Nanobody substitutions against a Bacillaceae diaminopimelate epimerase

The target was diaminopimelate epimerase from Bacillaceae, possibly a single domain of it: MPQILFKVQQVNRLENHHIPDTYEATVEVEIINRESGELMKQGTLPVQFNEHGSFPSISHIQQFVSDKKMQTKLLFDIRRYVRKLRPYLQPDEQ

The starting binder was a 124-residue nanobody (VHH): QVQLVESGGGSVQAGGSLRLSCAASGSTVSSLAMAWFRQAPGKGREGVAVIDWSTSYADAVKGRFTISQDNAKNTLYLQMNSLKPEDTAMYYCAATDTYPGYGFRGYPEFYGYWGQGTQVTVSS

Predicted starting complex, target first:
């Protein structure tokens, strides 16, 4: 039942990644109780992406929330979020 | 640094069984997407079985091979039954710390960590 909100904070190109032209989005994640509006959890999660799709980090999701149902929801929600945003994401010019 | 060490290979007659093991260190198997690949002489590496949030198998091994994990031993397994001579290959354990999705489960270039391989030879 909780609401999960996402915001891309940063996009970096990954150098020497085993898949060429791969980027990493640093995504701010907020988990909010729907009934009270209370912020239950906040942090950032990395999501890699390229022309083939979006690829969330398994271990970072596991560290972020301990409940397995929430881990599964978060995995697929953040993957979908970044996958749909890929055409609009530009790497930070650093 | 994830390290992967395969074992359990060997020679067996057609119709026999083997169980391959892949001991992981540097990360837990439950926090990785893991796969078995194989390479026959003169051929490229091909995907055999993948375990991430679910399992999938190459068509050639469906119904005969089973991928599984033992979290207590931090080990990945491949149970190979009804072996055929065409299963002869070097078998590799591979892992990555991202969720690969459908399109890349069987592609070796998606995986960043690799074991040294273990040889499986199936004779007629």
């Amino acid at each position: 039942m909780p609401q999960i909100l996402f915001k891309v904070q940063q996009v970096n190109r990954l150098e020497n990644h085993h898949i060429p032209d791969t980027y990493e989005a640093t995504v701010e994640v907020e988990i909010i109780n729907r009934e009270s509006g209370e912020l239950m959890k906040q942090g950032t999660l990395p999501v890699q992406f390229n022309e083939h799709g979006s690829f969330p980090s398994i271990s970072h999701i596991q560290q972020f929330v301990s409940d397995k149902k929430m881990q599964t929801k978060l995995l697929f929600d953040i993957r979908r979020y970044v996958r749909k945003l890929r055409p609009y994401l530009q790497p930070d010019e650093q | 640094q994830v390290q992967l060490v395969e074992s359990g290979g060997g020679s067996v007659q057609a119709g026999g069984s083997l169980r391959l093991s892949c001991a992981a260190s540097g990360s837990t198997v439950s926090s990785l997407a893991m796969a078995w690949f194989r390479q026959a002489p003169g051929k490229g590496r091909e995907g055999v079985a993948v375990i991430d949030w679910s399992t999938s198998y190459a068509d050639a091994v469906k119904g005969r091979f089973t991928i599984s994990q033992d979290n207590a031993k931090n080990t990945l397994y491949l149970q190979m039954n009804s072996l055929k001579p065409e299963d002869t290959a070097m078998y590799y354990c591979a892992a990555t710390d991202t969720y690969p999705g459908y399109g890349f489960r069987g592609y070796p270039e998606f995986y960043g960590y690799w074991g040294q391989g273990t040889q499986v030879t199936v004779s007629s």

Numbering runs sequentially along each chain and follows no antibody scheme. All structures and binding outcomes here were computed, and none was measured in a laboratory.

The site combined the target's strand residues Gln48, Phe55 and Pro56, a helical surface including Ile58, Leu75 and Phe76, and loop residues His18, Ile19 and His52. In the nanobody's CDR3, Asp97 and Tyr99 made backbone-to-backbone hydrogen bonds with target Ile58 and Pro56, respectively, and the Tyr99 ring lay against target Leu75, Phe76 and Arg79. Binder Thr98 covered the strand residues, while Phe104 and Phe110 reached the loops. CDR1 sat by target Ser59 and Gln62, and Trp53 of CDR2 rested on target Ile58, Thr72 and Leu75. Every substitution was made in the nanobody, on the best design so far, called the parent.

Tyr102Pro, in CDR3, was strongly favored by the calculation. The tyrosine had made no consistent contact with the target, and the proline only grazed target Arg79, so direct contacts explain little. Proline restricts the backbone, and it may have held the loop in a shape that suited the site. This variant became the parent.

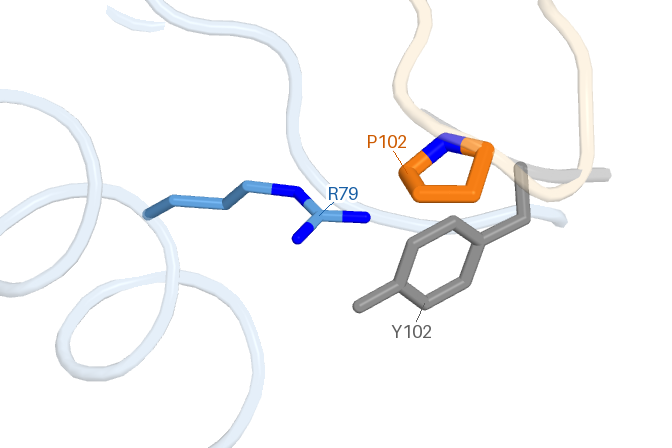
Tyr102Pro is shown beside target Arg79, with the old side chain in gray, the new one in orange and the target residue in blue. Only one of the repeated predictions is pictured each time, with dashes for its possible hydrogen bonds; the text goes by what most predictions agree on, which may be fewer bonds.

Tyr107Arg, farther along CDR3, ranked higher than the parent and was carried forward. Neither side chain had a lasting contact with the target, which leaves the gain unexplained. One possibility is that a flexible, charged residue suited this part of the loop better than an aromatic ring.

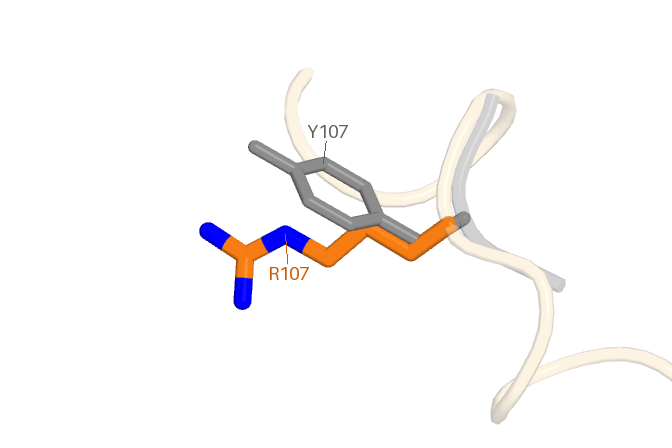
Tyr107Arg is shown with no target residue near enough to draw.

Asp97Trp + Tyr99Leu + Phe104Thr scored far below the parent. The variant could not be placed reliably on the target. In the parent, these positions supplied the backbone bonds to target Ile58 and Pro56, along with aromatic packing on the helical surface and on His52 and Phe55. Removing two rings while adding bulk at 97 probably disrupted that arrangement, though the blame cannot be divided.

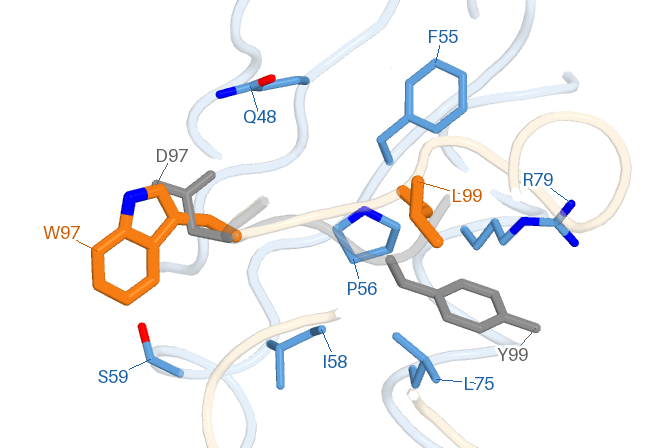
Asp97Trp and Tyr99Leu are laid onto the parent's pose near target Gln48, Pro56, Ile58 and Leu75.

Asp97Lys alone was a poorer predicted binder. Lysine kept the backbone bond to target Ile58, but binder Ser31 lost its packing on target Ser59, and binder Phe104 came away from target His52 and Phe55. Binder Arg105 also ended up near the similarly charged target Arg79. The charge reversal seems to have disturbed the interface well beyond its own position.

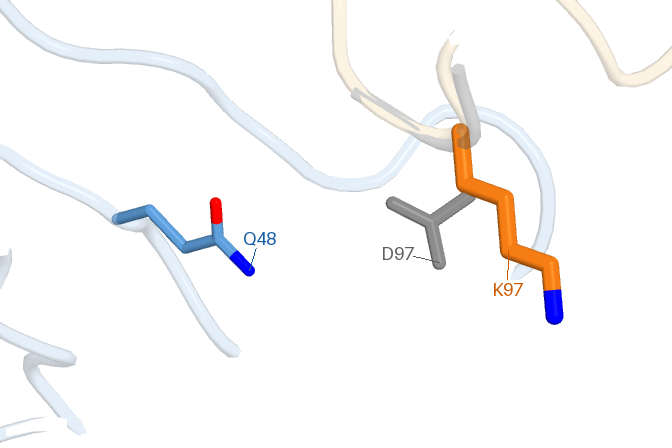
Asp97Lys is shown next to target Gln48.

Tyr99Val + Pro102Gln + Phe110Leu ranked much lower, and no dependable complex emerged. The parent's Tyr99 had lain against target Ile58, Leu75, Phe76 and Arg79, and its Phe110 against target Ile19, His52 and Phe55. Smaller aliphatic side chains may have covered those surfaces poorly, but the loss of the proline could also have been responsible.

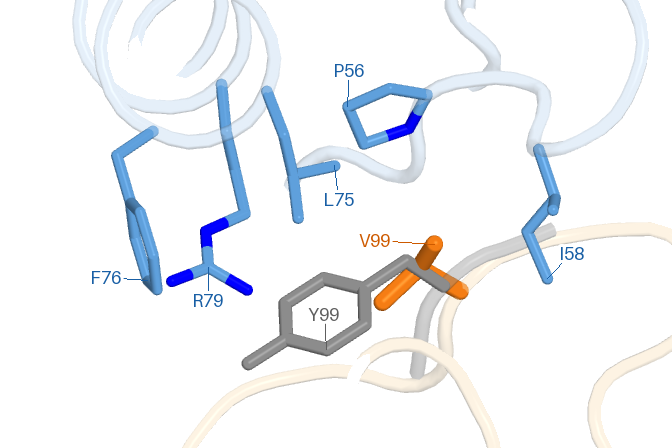
Tyr99Val is shown among target Pro56, Ile58, Leu75, Phe76 and Arg79.

Thr98Tyr + Phe110Pro + Gly112Met scored above the parent. Tyr98 retained the threonine's contacts with target Gln48, Phe55 and Pro56, extended to Ser57 and hydrogen-bonded to Glu24, as a long ring with a polar tip is well suited to do. Pro110 only brushed target His18 and Ile19, giving up the phenylalanine's packing and its backbone bond to His18. Met112, however, settled against that histidine, which glycine had hardly reached.

Elsewhere, binder Ser31 traded its contact with target Ser59 for a hydrogen bond to Gln62, while binder Tyr99 and Phe104 added packing on target Pro56 and Ile19, respectively. No single substitution can take the credit from this comparison, and all three passed into the new parent.

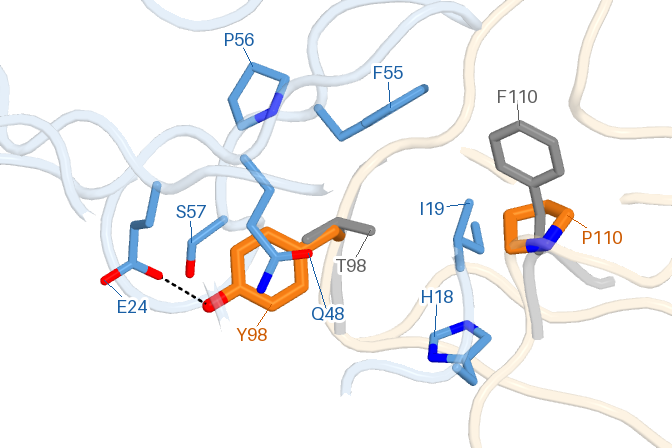
Thr98Tyr and Phe110Pro are shown with target His18, Ile19, Glu24, Gln48 and Phe55.

Thr96Asp + Tyr98Asn + Phe104Leu was disfavored by the calculation. Position 96 stayed peripheral, grazing target His18 instead of Ile58. Asn98 hydrogen-bonded to the backbone of target Phe55 and Pro56 but no longer reached Glu24 or Ser57, and Leu104 lost target Ile19. Binder Glu109 also lost its backbone bond to target His18 and its packing on Ile19. The new hydrogen bonds apparently did not make up for the reduced coverage.

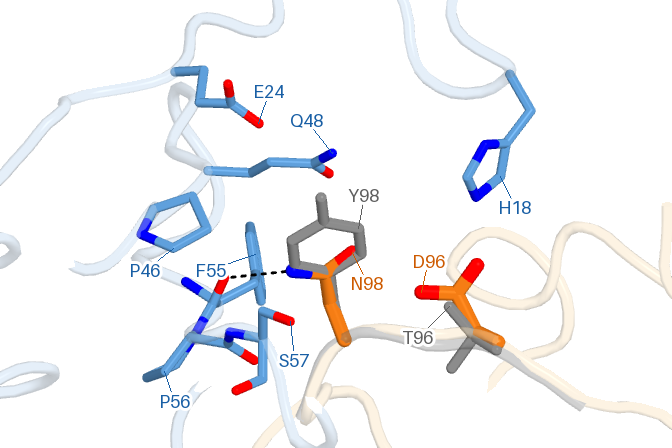
Tyr98Asn and Thr96Asp are shown with target His18, Glu24, Gln48, Phe55 and Pro56.

Phe104Trp ranked lower than the parent. The indole still lay against target His52 and Phe55 and added a hydrogen bond to the His52 backbone, but the contact with Ile19 disappeared. Fitting among these residues may have mattered more than extra ring area or an added polar bond.

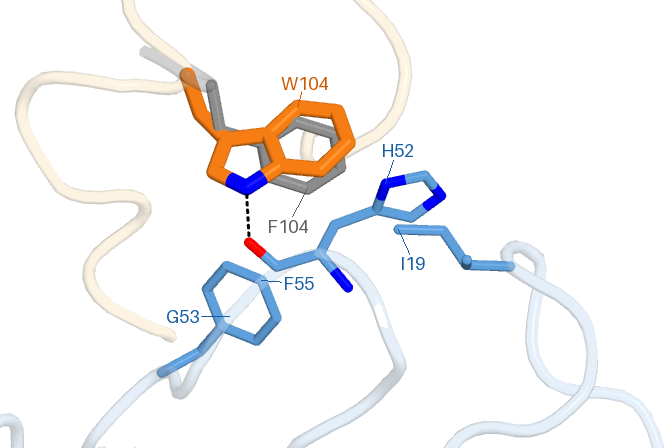
Phe104Trp is shown against target Ile19, His52, Gly53 and Phe55.

Phe104Leu + Pro110Phe + Met112Gly gave a poorer predicted binder. The restored Phe110 packed against target Ile19, His52 and Phe55, yet binder Leu104 and Glu109 both lacked the parent's contact with Ile19, and Gly112 scarcely met target His18. Since Tyr98 was still present, the result suggests that the parent's combination at 104, 110 and 112 had value of its own.

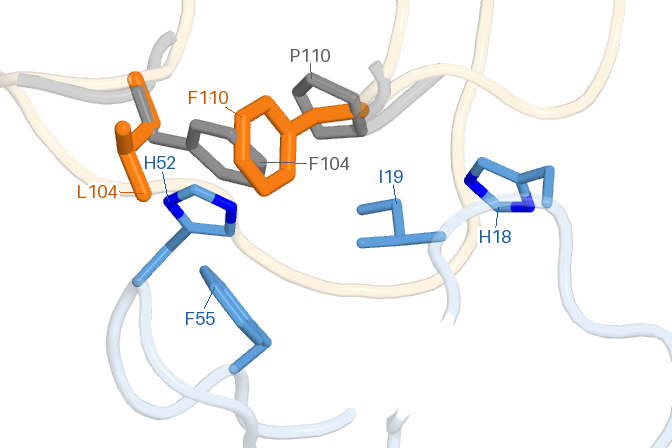
Phe104Leu and Pro110Phe are shown with target His18, Ile19, His52 and Phe55.

Phe104Ala scored below the parent. Where the phenyl ring had bridged target Ile19, His52 and Phe55, alanine kept no regular contact at all. This single substitution supports the inference that the ring's packing contributed to predicted binding, with a methyl group too short to replace it.

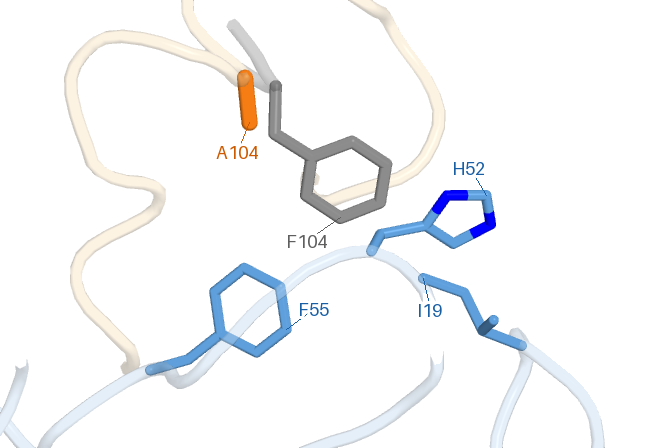
Phe104Ala is shown facing target Ile19, His52 and Phe55.

Ser31Pro, in CDR1, was heavily disfavored, and its position on the target was left uncertain. The serine had hydrogen-bonded to target Gln62. Proline has neither a hydroxyl nor a backbone NH and limits the shapes a loop can take, so lost bonding or a distorted CDR1 could account for the drop.

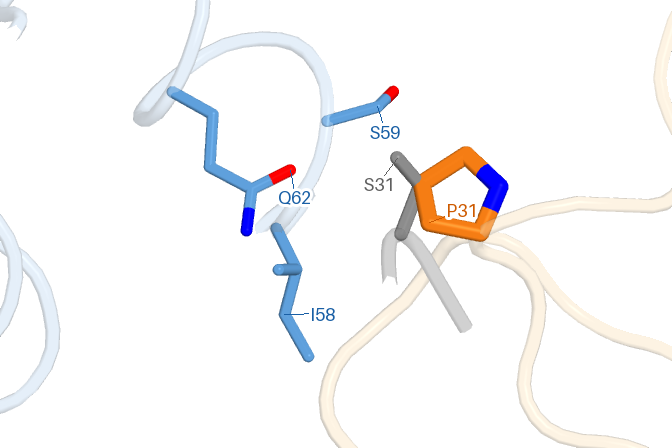
Ser31Pro is shown near target Ile58, Ser59 and Gln62.

Asp97Ile ranked far lower, with no trustworthy pose to inspect. The aspartate's bond to target Ile58 ran through the backbone, which isoleucine could in principle also provide. Taken with the lysine result, this hints that the small acidic side chain helped support the shape of CDR3, although the contacts do not show how.

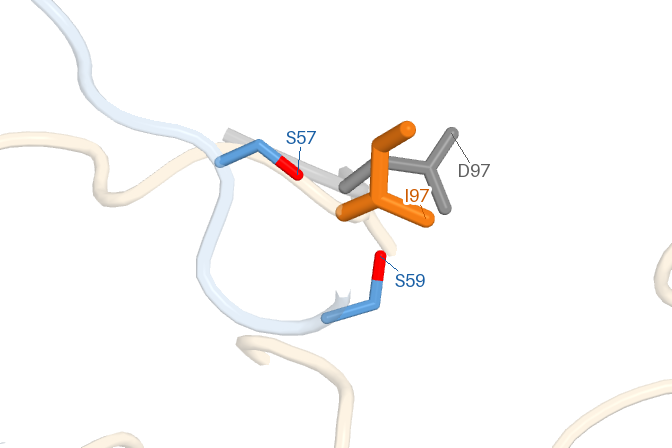
Asp97Ile is shown beside target Ser57 and Ser59.

Thr96Asp + Tyr98Asn + Met112Gly was a much poorer predicted binder and had no well-defined placement. It removed the tyrosine that reached target Glu24 together with the methionine that covered target His18. The earlier variant with the same substitutions at 96 and 98 had changed Phe104 instead and fallen less, so Met112 may have been especially useful in that background.

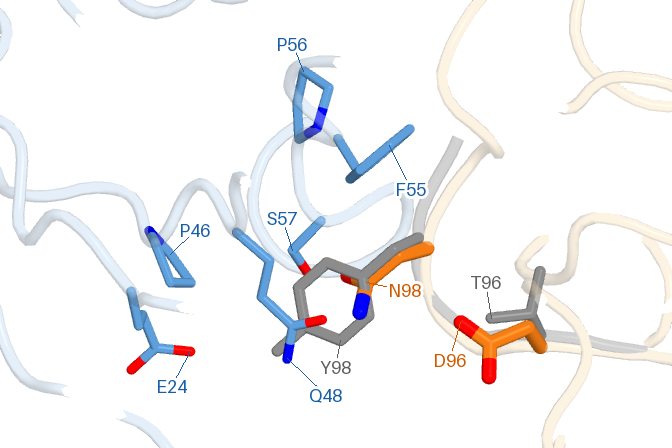
Tyr98Asn and Thr96Asp are laid onto the parent's pose near target Glu24, Gln48, Phe55 and Pro56.

Arg107Phe scored far below the parent. The arginine had only skimmed target His52, and phenylalanine made no persistent contact. The larger change was at binder Phe104, which lost its packing on target Ile19, His52 and Phe55. Both aromatic residues seen at 107 fared worse than arginine, plausibly through an indirect effect on the loop.

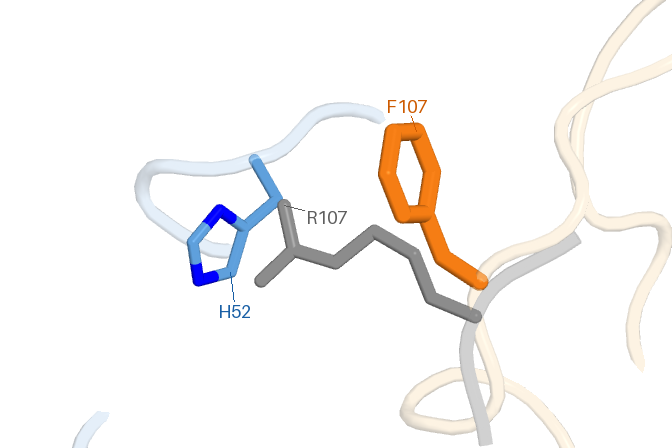
Arg107Phe is shown near target His52.

Tyr98Lys was strongly disfavored by the calculation, which produced no reliable arrangement of the two chains. Lysine might look like a natural partner for target Glu24, but tyrosine had also covered target Gln48, Phe55, Pro56 and Ser57. A flexible, charged chain was probably a poor replacement for that broad surface.

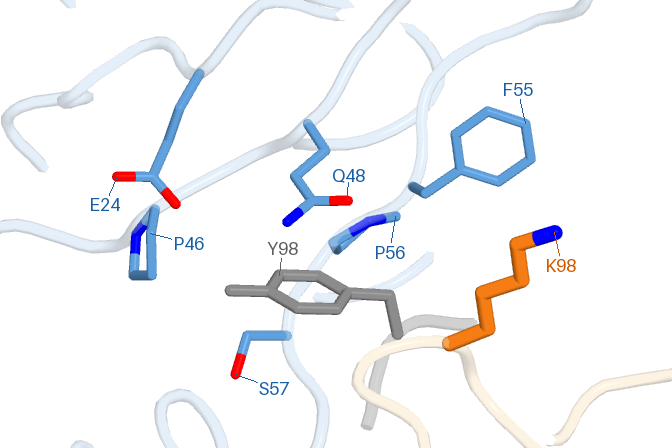
Tyr98Lys is shown with target Glu24, Pro46, Gln48, Phe55, Pro56 and Ser57.

Pro102Thr ranked much lower than the parent. Both residues made only glancing contact with target Arg79, so the contacts do not account for the difference. With tyrosine and threonine each far behind proline in single substitutions, backbone restraint remains a reasonable explanation.

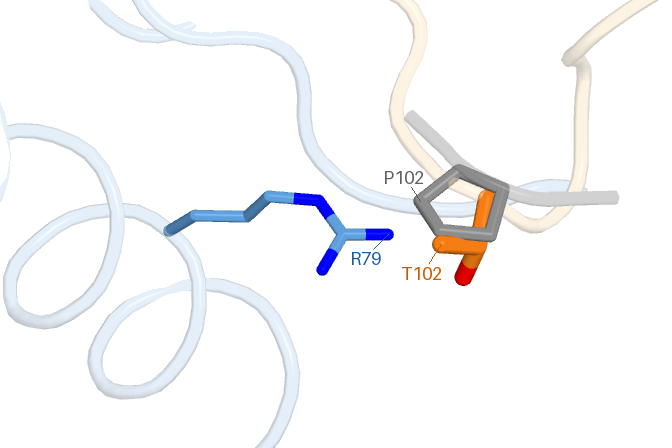
Pro102Thr is shown beside target Arg79.

The best design overall carried Thr98Tyr + Tyr102Pro + Tyr107Arg + Phe110Pro + Gly112Met. It ranked far higher than the starting nanobody, and its interface was predicted with confidence.

Its sequence was: QVQLVESGGGSVQAGGSLRLSCAASGSTVSSLAMAWFRQAPGKGREGVAVIDWSTSYADAVKGRFTISQDNAKNTLYLQMNSLKPEDTAMYYCAATDYYPGPGFRGRPEPYMYWGQGTQVTVSS

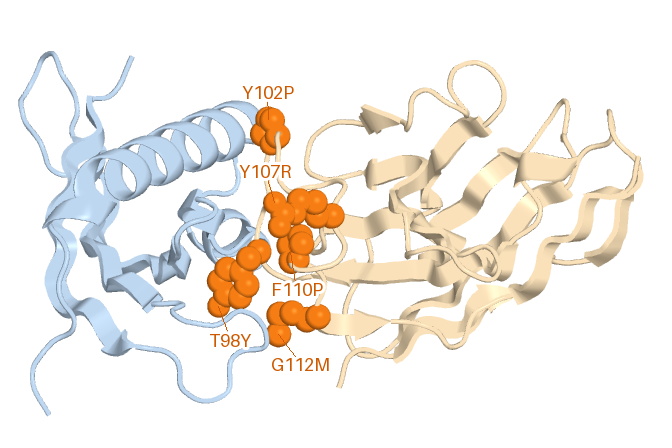
The whole final complex is shown with the target in pale blue, the binder in pale orange and the side chains that differ from the start as orange spheres.

For this target, the predictions favored a CDR3 that paired its backbone with target Pro56 and Ile58 and spread aromatic side chains around them. Binder Tyr98 covered the strand surface and reached target Glu24, while binder Tyr99, changed only in combinations, lay on the helical patch. At 104, phenylalanine was preferred to larger and smaller residues for spanning target Ile19, His52 and Phe55. Binder Glu109 and Met112 engaged the loop around target His18, though neither Met112 nor Pro110 was tested alone. Binder Ser30 and Ser31 bonded to target Gln62, and Trp53, never varied, rested on the helical surface.

The predictions also favored aspartate at 97, proline at 102 and arginine at 107, even though those side chains had little direct contact with the target. They argued against proline at 31, lysine or isoleucine at 97, lysine at 98, an aromatic ring at 107, and giving up packing on target Ile19 in return for an extra hydrogen bond.